The target is a bacterial cytidine deaminase, with the sequence: MNIEKLIKIAIENLKNSYSPYSKFKVSAVLETKEGELYTGVNIENASYPAGICAERVAIFKAISEGKKDFKRLVLIAEANNKLKIAYPCGICRQVLNEFKTNNFEIIVASSINNYKIYNIDELLPYSFGSKDMED

The starting binder is a nanobody, numbered sequentially along its chain: QVQLQESGGGLVQAGGSLRLSCAVSGIPISKITPYWYRQAPGKQRELVAIIKDDDSTNYADSAKGRFTISRDNTKNTVYLQMDNLKPEDTAVYYCNAFYDYRDYWGQGTQVTVSS

All structures and binding effects here are computational predictions, with no experimental measurement behind them.

## Mutant 1

Y35K/D53V/F98T is predicted to weaken binding greatly. In the starting design, the binder's Tyr35 (CDR1) lies against target Lys8, Asp53 (CDR2) forms a salt bridge with Lys15, and Phe98 (CDR3) covers Lys5, Lys8, Ile9 and Glu12. All these target residues are helical. The mutant has no reliable docked position, plausibly because it gives up aromatic surface and a charge pair at once.

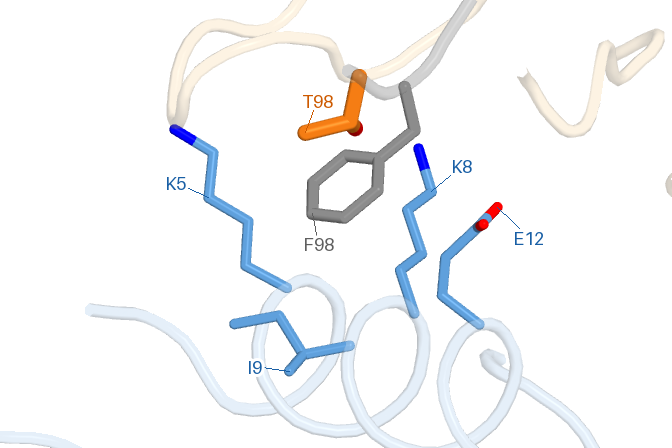
F98T laid onto the earlier pose near target Lys5, Lys8, Ile9 and Glu12, with the old side chain gray, the new one orange and target residues blue. Throughout, dashed lines are the polar contacts of just the one model drawn; the text follows the consensus of the predictions, so the two can differ.

## Mutant 2

F98M/Y101Q/D103E, applied to the starting design, yields a looser predicted binder. Besides Phe98, this changes two more CDR3 residues: Tyr101, which rests on target Ile9 and Leu37, and Asp103, which pairs with Lys8. Flexible chains may substitute poorly for flat rings, but the mutant's placement is uncertain and no single swap can be blamed.

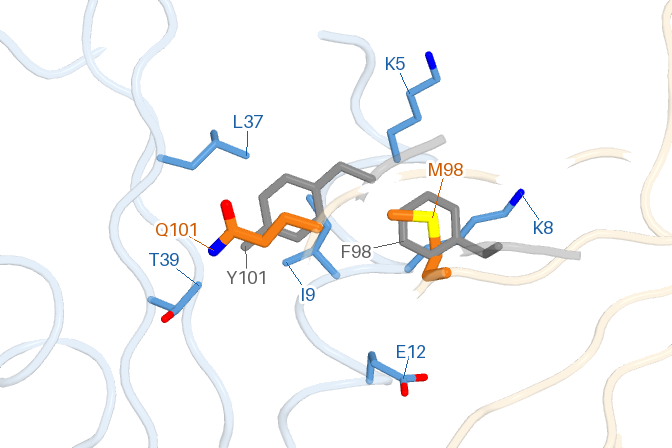
F98M and Y101Q near target Lys5, Lys8, Ile9, Glu12 and Leu37.

## Mutant 3

As a variant of the best design so far, Y35F/Y101K/D103E is expected to be a much weaker binder. It removes the hydroxyl of Tyr35, puts a charge where Tyr101 meets hydrophobic target residues, and lengthens the acid that pairs with target Lys8. Any of these could contribute, and no dependable complex emerges to distinguish them.

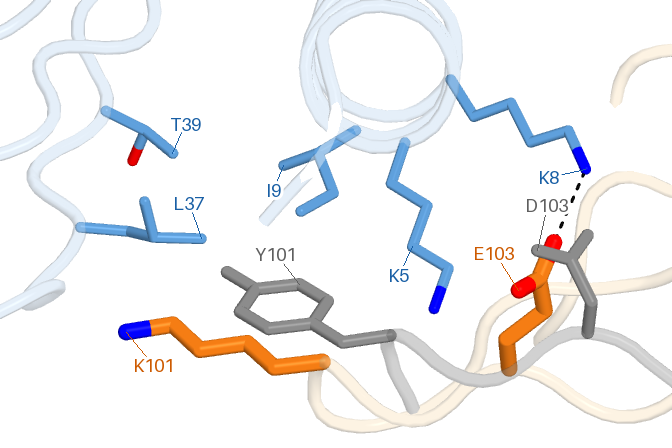
D103E and Y101K near target Lys5, Lys8, Ile9 and Leu37.

## Mutant 4

Y35D leaves the nanobody a much weaker binder in the model. An acid near target Lys8 might seem attractive, yet the mutant finds no convincing position. The likely lesson is that the bulk of Tyr35 matters: a lysine has a long hydrocarbon stem that a ring can cover and a short aspartate cannot.

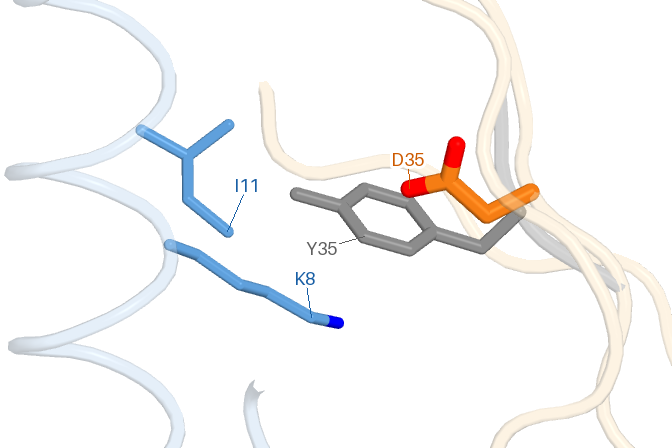
Y35D laid onto the earlier pose near target Lys8 and Ile11.

## Mutant 5

Given D103S, the binder will likely bind worse, by the prediction. Serine is neutral and cannot reproduce the salt bridge from Asp103 to target Lys8. The docking becomes uncertain, which suggests that this charge pair helps hold CDR3 against the helix.

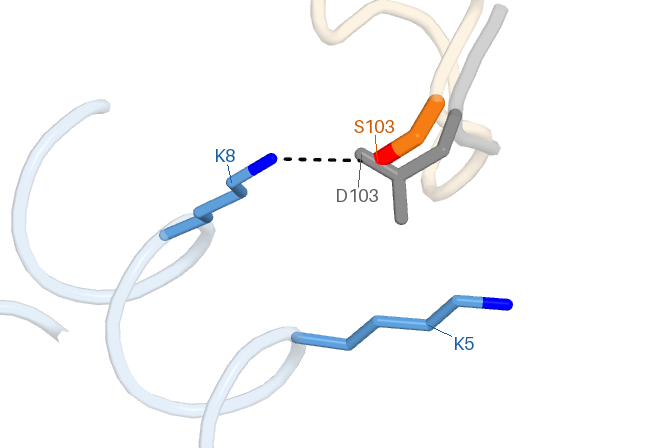
D103S near target Lys5 and Lys8.

## Mutant 6

Y101L leaves predicted binding about unchanged. Leucine keeps the contact with target Ile9 but loses the one Tyr101 makes with Leu37, on a strand. A smaller hydrophobic side chain apparently suffices here. With no clear gain, the starting design remains the best design so far.

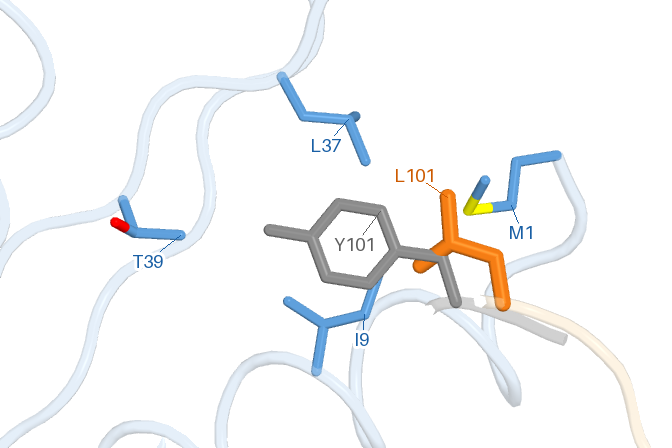
Y101L near target Ile9 and Leu37.

## Mutant 7

Y35K/D53Q/S56Y/F98Y yields a far looser binder in the computation. Lys35 would bring a positive charge toward target Lys8, Gln53 gives up the salt bridge to Lys15, and Tyr98 adds a hydroxyl against the helix. Tyr56 greatly enlarges a CDR2 serine that only grazes target Asn81. Without a trustworthy pose, these effects cannot be separated.

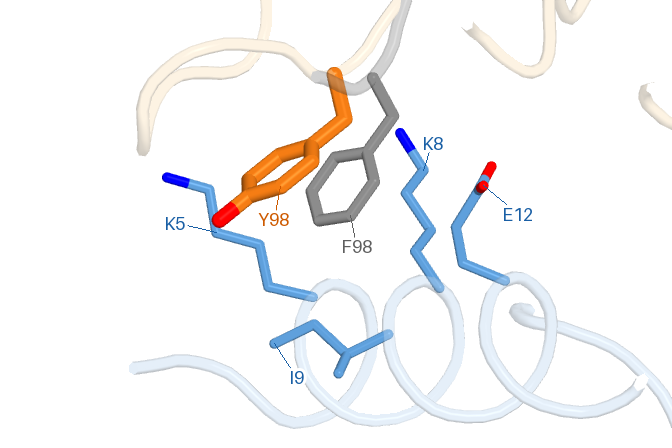
F98Y laid onto the earlier pose near target Lys5, Lys8, Ile9 and Glu12.

## Mutant 8

The T33Y/S56T/F98Q variant is predicted to be a much weaker binder than the best design so far. Thr33, in CDR1, hydrogen-bonds to target Glu12, and a bulky tyrosine may not fit there. Gln98 replaces the ring covering the helix with a polar chain, while Thr56 is a modest change at the rim. The binding mode is unresolved, so these explanations are tentative.

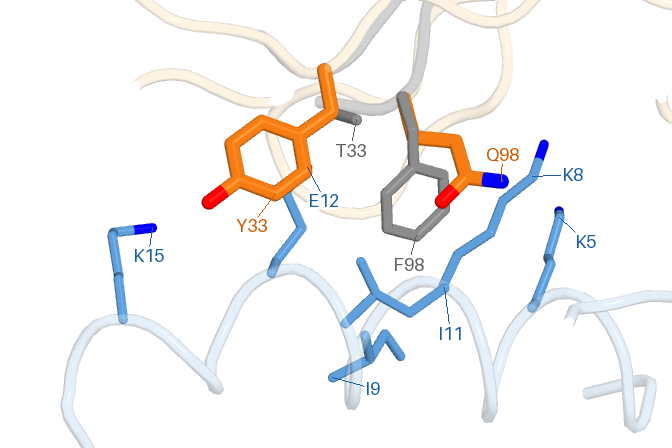
F98Q and T33Y laid onto the earlier pose near target Lys8, Ile9, Ile11 and Glu12.

## Mutant 9

Y35P/T57N/N58T/Y101M leaves the nanobody a far poorer predicted binder. In CDR2, Thr57 only brushes target Asn81, and Asn58 leans on Leu83. The rings at binder positions 35 and 101 both go, and proline may also distort the backbone. No settled pose shows which change matters most.

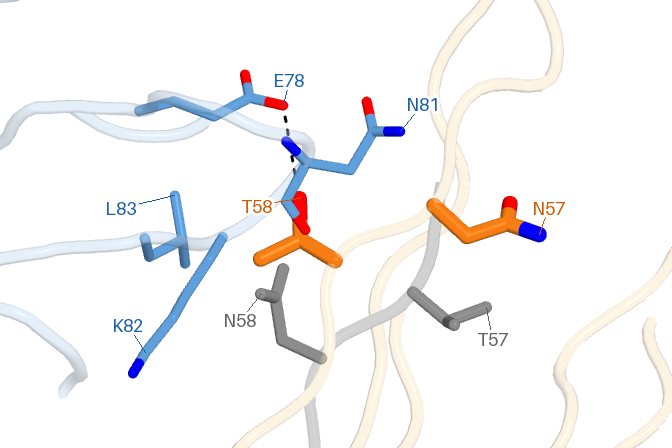
N58T and T57N near target Glu78, Asn81, Lys82 and Leu83.

## Mutant 10

With Y35F/I50R/Y101W, the binder is expected to bind much worse. Ile50, in CDR2, sits just within reach of target Ile11 and Leu83, a hydrophobic setting that probably suits arginine poorly. Positions 35 and 101 stay aromatic, but the mutant cannot be placed reliably, so neither new ring can be judged alone.

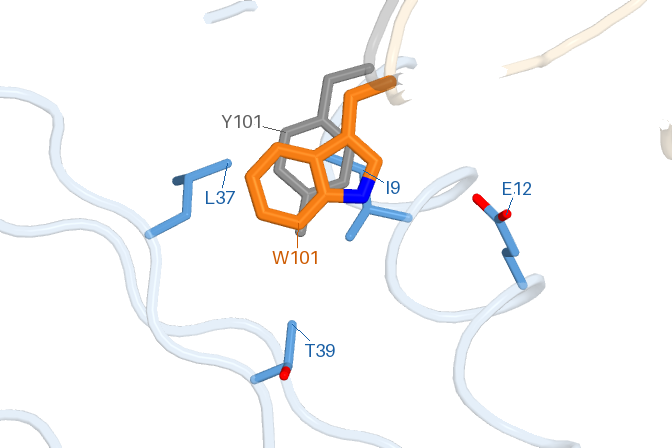
Y101W near target Ile9, Glu12, Leu37 and Thr39.

## Mutant 11

D103E greatly weakens predicted binding. Glutamate keeps the charge and adds just one methylene, yet no well-defined complex forms. Together with D103S, this suggests that the salt bridge to target Lys8 needs both the charge and the short reach of aspartate. Mutant 2 carries the same swap with a smaller loss, so the effects do not simply add.

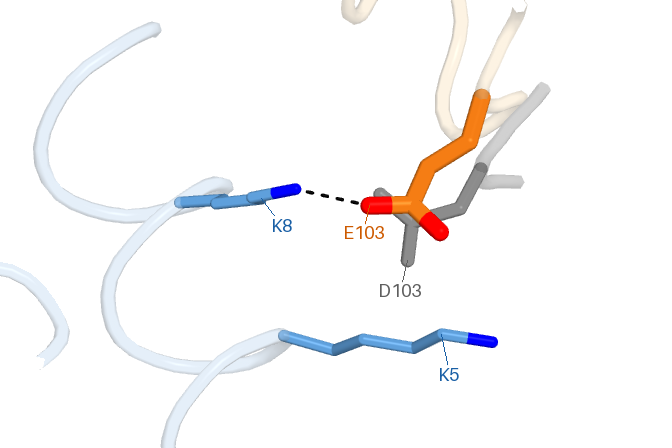
D103E near target Lys5 and Lys8.

## Mutant 12

S56V yields a far tighter predicted binder. Where Ser56 only skims target Asn81, valine nestles against Glu78, Asn81 and Lys82, where strand meets loop. Its branched, nonpolar side chain probably fills space that serine leaves open.

Other contacts shift too. The binder's Lys52 reaches Leu83, and Asp54 gains a salt bridge to Lys25 while nearing the like-charged Glu78. The Asp53–Lys15 salt bridge, the contact of Asn58 with Leu83 and a backbone hydrogen bond from framework Leu47 to target Asn113 are lost. S56V is carried forward.

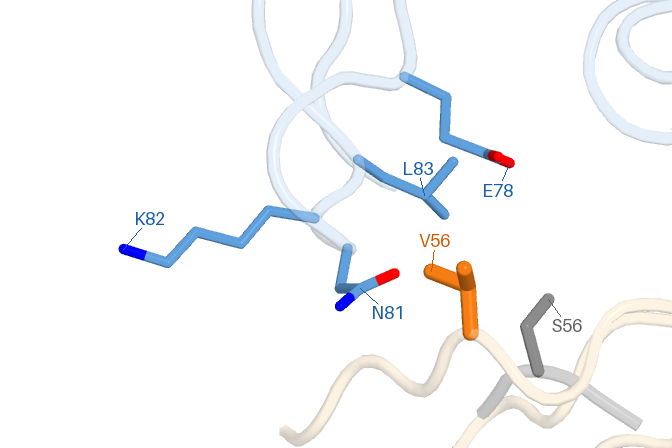
S56V near target Glu78, Asn81, Lys82 and Leu83.

## Mutant 13

As a variant of the best design so far, K52L/D53Q/D100N is a stronger binder in the model. In CDR2, Leu52 gives up the lysine's salt bridge to target Glu78 but keeps its contacts with Ile11 and Leu83, which should suit a nonpolar side chain. Asp53 had little contact left with Lys15, whereas Gln53 lies against it and hydrogen-bonds to Glu12. The binder's Asn58 returns to Leu83, and position 100 in CDR3 has no lasting contact before or after. The gain belongs to the set, and all three swaps are kept.

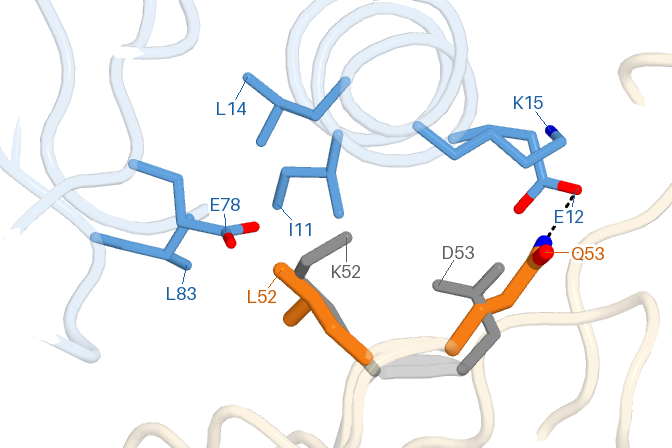
K52L and D53Q near target Ile11, Glu12, Lys15, Glu78 and Leu83.

## Mutant 14

P34L/D54S/N58S/Y99R makes the nanobody a stronger predicted binder. Ser54 trades the salt bridge to target Lys25 for a hydrogen bond to Glu78, plausibly relieving repulsion between two acids. Ser58 loses the asparagine's hydrogen bond to Ser111 and only brushes Leu83, while the binder's Thr33 gains contact with Ile11. Positions 34 (CDR1) and 99 (CDR3) make no persistent target contact, so contacts do not explain any part they play. No swap is isolated, and all four are carried forward.

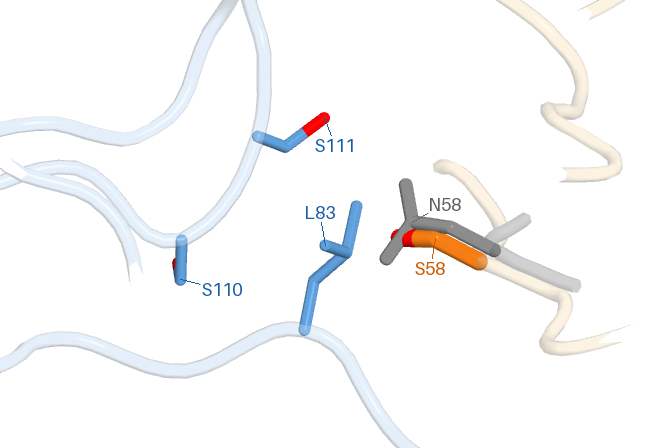
N58S near target Leu83, Ser110 and Ser111.

## Mutant 15

Given I32H/F98I/D103Y, the best design so far is predicted to bind much worse. His32, in CDR1, turns a glancing contact with target Glu12 into a hydrogen bond, and backbone hydrogen bonds appear from binder Lys31 to Lys15 and from Tyr101 to Lys5. However, Ile98 touches Ile9 and Glu12 without covering Lys5 and Lys8 as phenylalanine does. Tyr103 lies against those lysines but cannot form the salt bridges that Asp103 by now makes with both. Leu47 also leaves target Asn113. The losses around the lysines probably outweigh the new bonds.

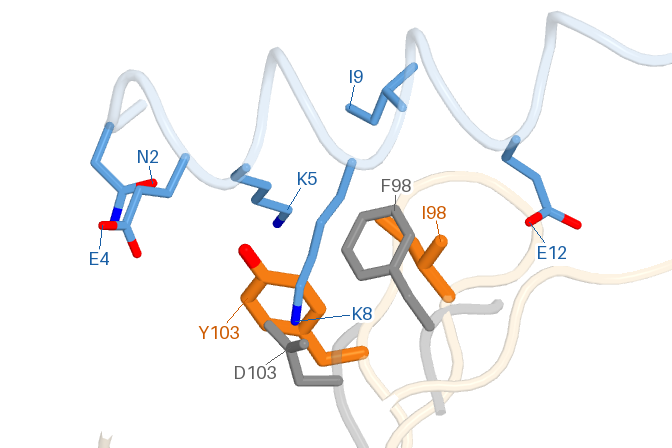
F98I and D103Y near target Lys5, Lys8, Ile9 and Glu12.

## What the predictions favor

The best design overall is mutant 14, which carries P34L/K52L/D53Q/D54S/S56V/N58S/Y99R/D100N. It has a confidently modelled interface and is predicted to bind far better than the start.

Its sequence is: QVQLQESGGGLVQAGGSLRLSCAVSGIPISKITLYWYRQAPGKQRELVAIILQSDVTSYADSAKGRFTISRDNTKNTVYLQMDNLKPEDTAVYYCNAFRNYRDYWGQGTQVTVSS

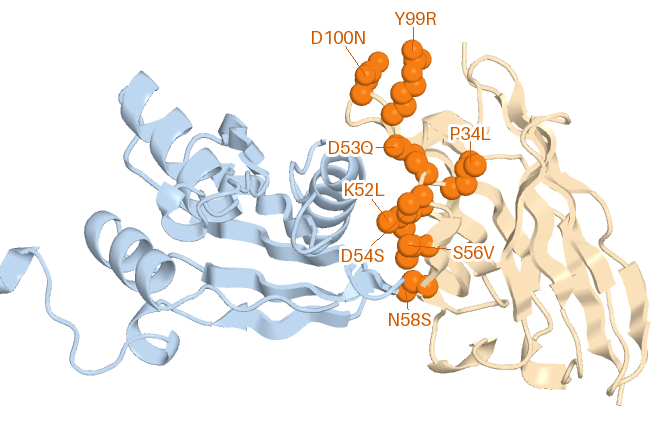
The final complex, with the target pale blue, the binder pale orange and side chains that differ from the start as orange spheres.

The predictions favor a binder built around the target's Lys8. Tyr35 and Phe98 supply rings against it, Tyr37 and Asn96 supply hydrogen bonds, and Asp103 pairs with both it and Lys5. Nearby, Thr33 hydrogen-bonds to target Glu12, Tyr37 and Leu47 rest on Ile112, and position 101 accepts tyrosine or leucine against Ile9. Every mutant that alters position 35, 98 or 103 fares worse, although only Y35D, D103S and D103E are tested alone.

The modelled gains center on CDR2. The clearest is a small, branched, nonpolar valine at 56, against target Glu78, Asn81 and Lys82. Leucine at 52 over Ile11 and Leu83, glutamine at 53 beside Lys15, and a neutral hydrogen-bond donor at 54 facing Glu78 are favored as parts of combined swaps.

The predictions argue against stripping the rings from the helix, changing the length or charge of Asp103, and possibly placing an acid next to target Glu78.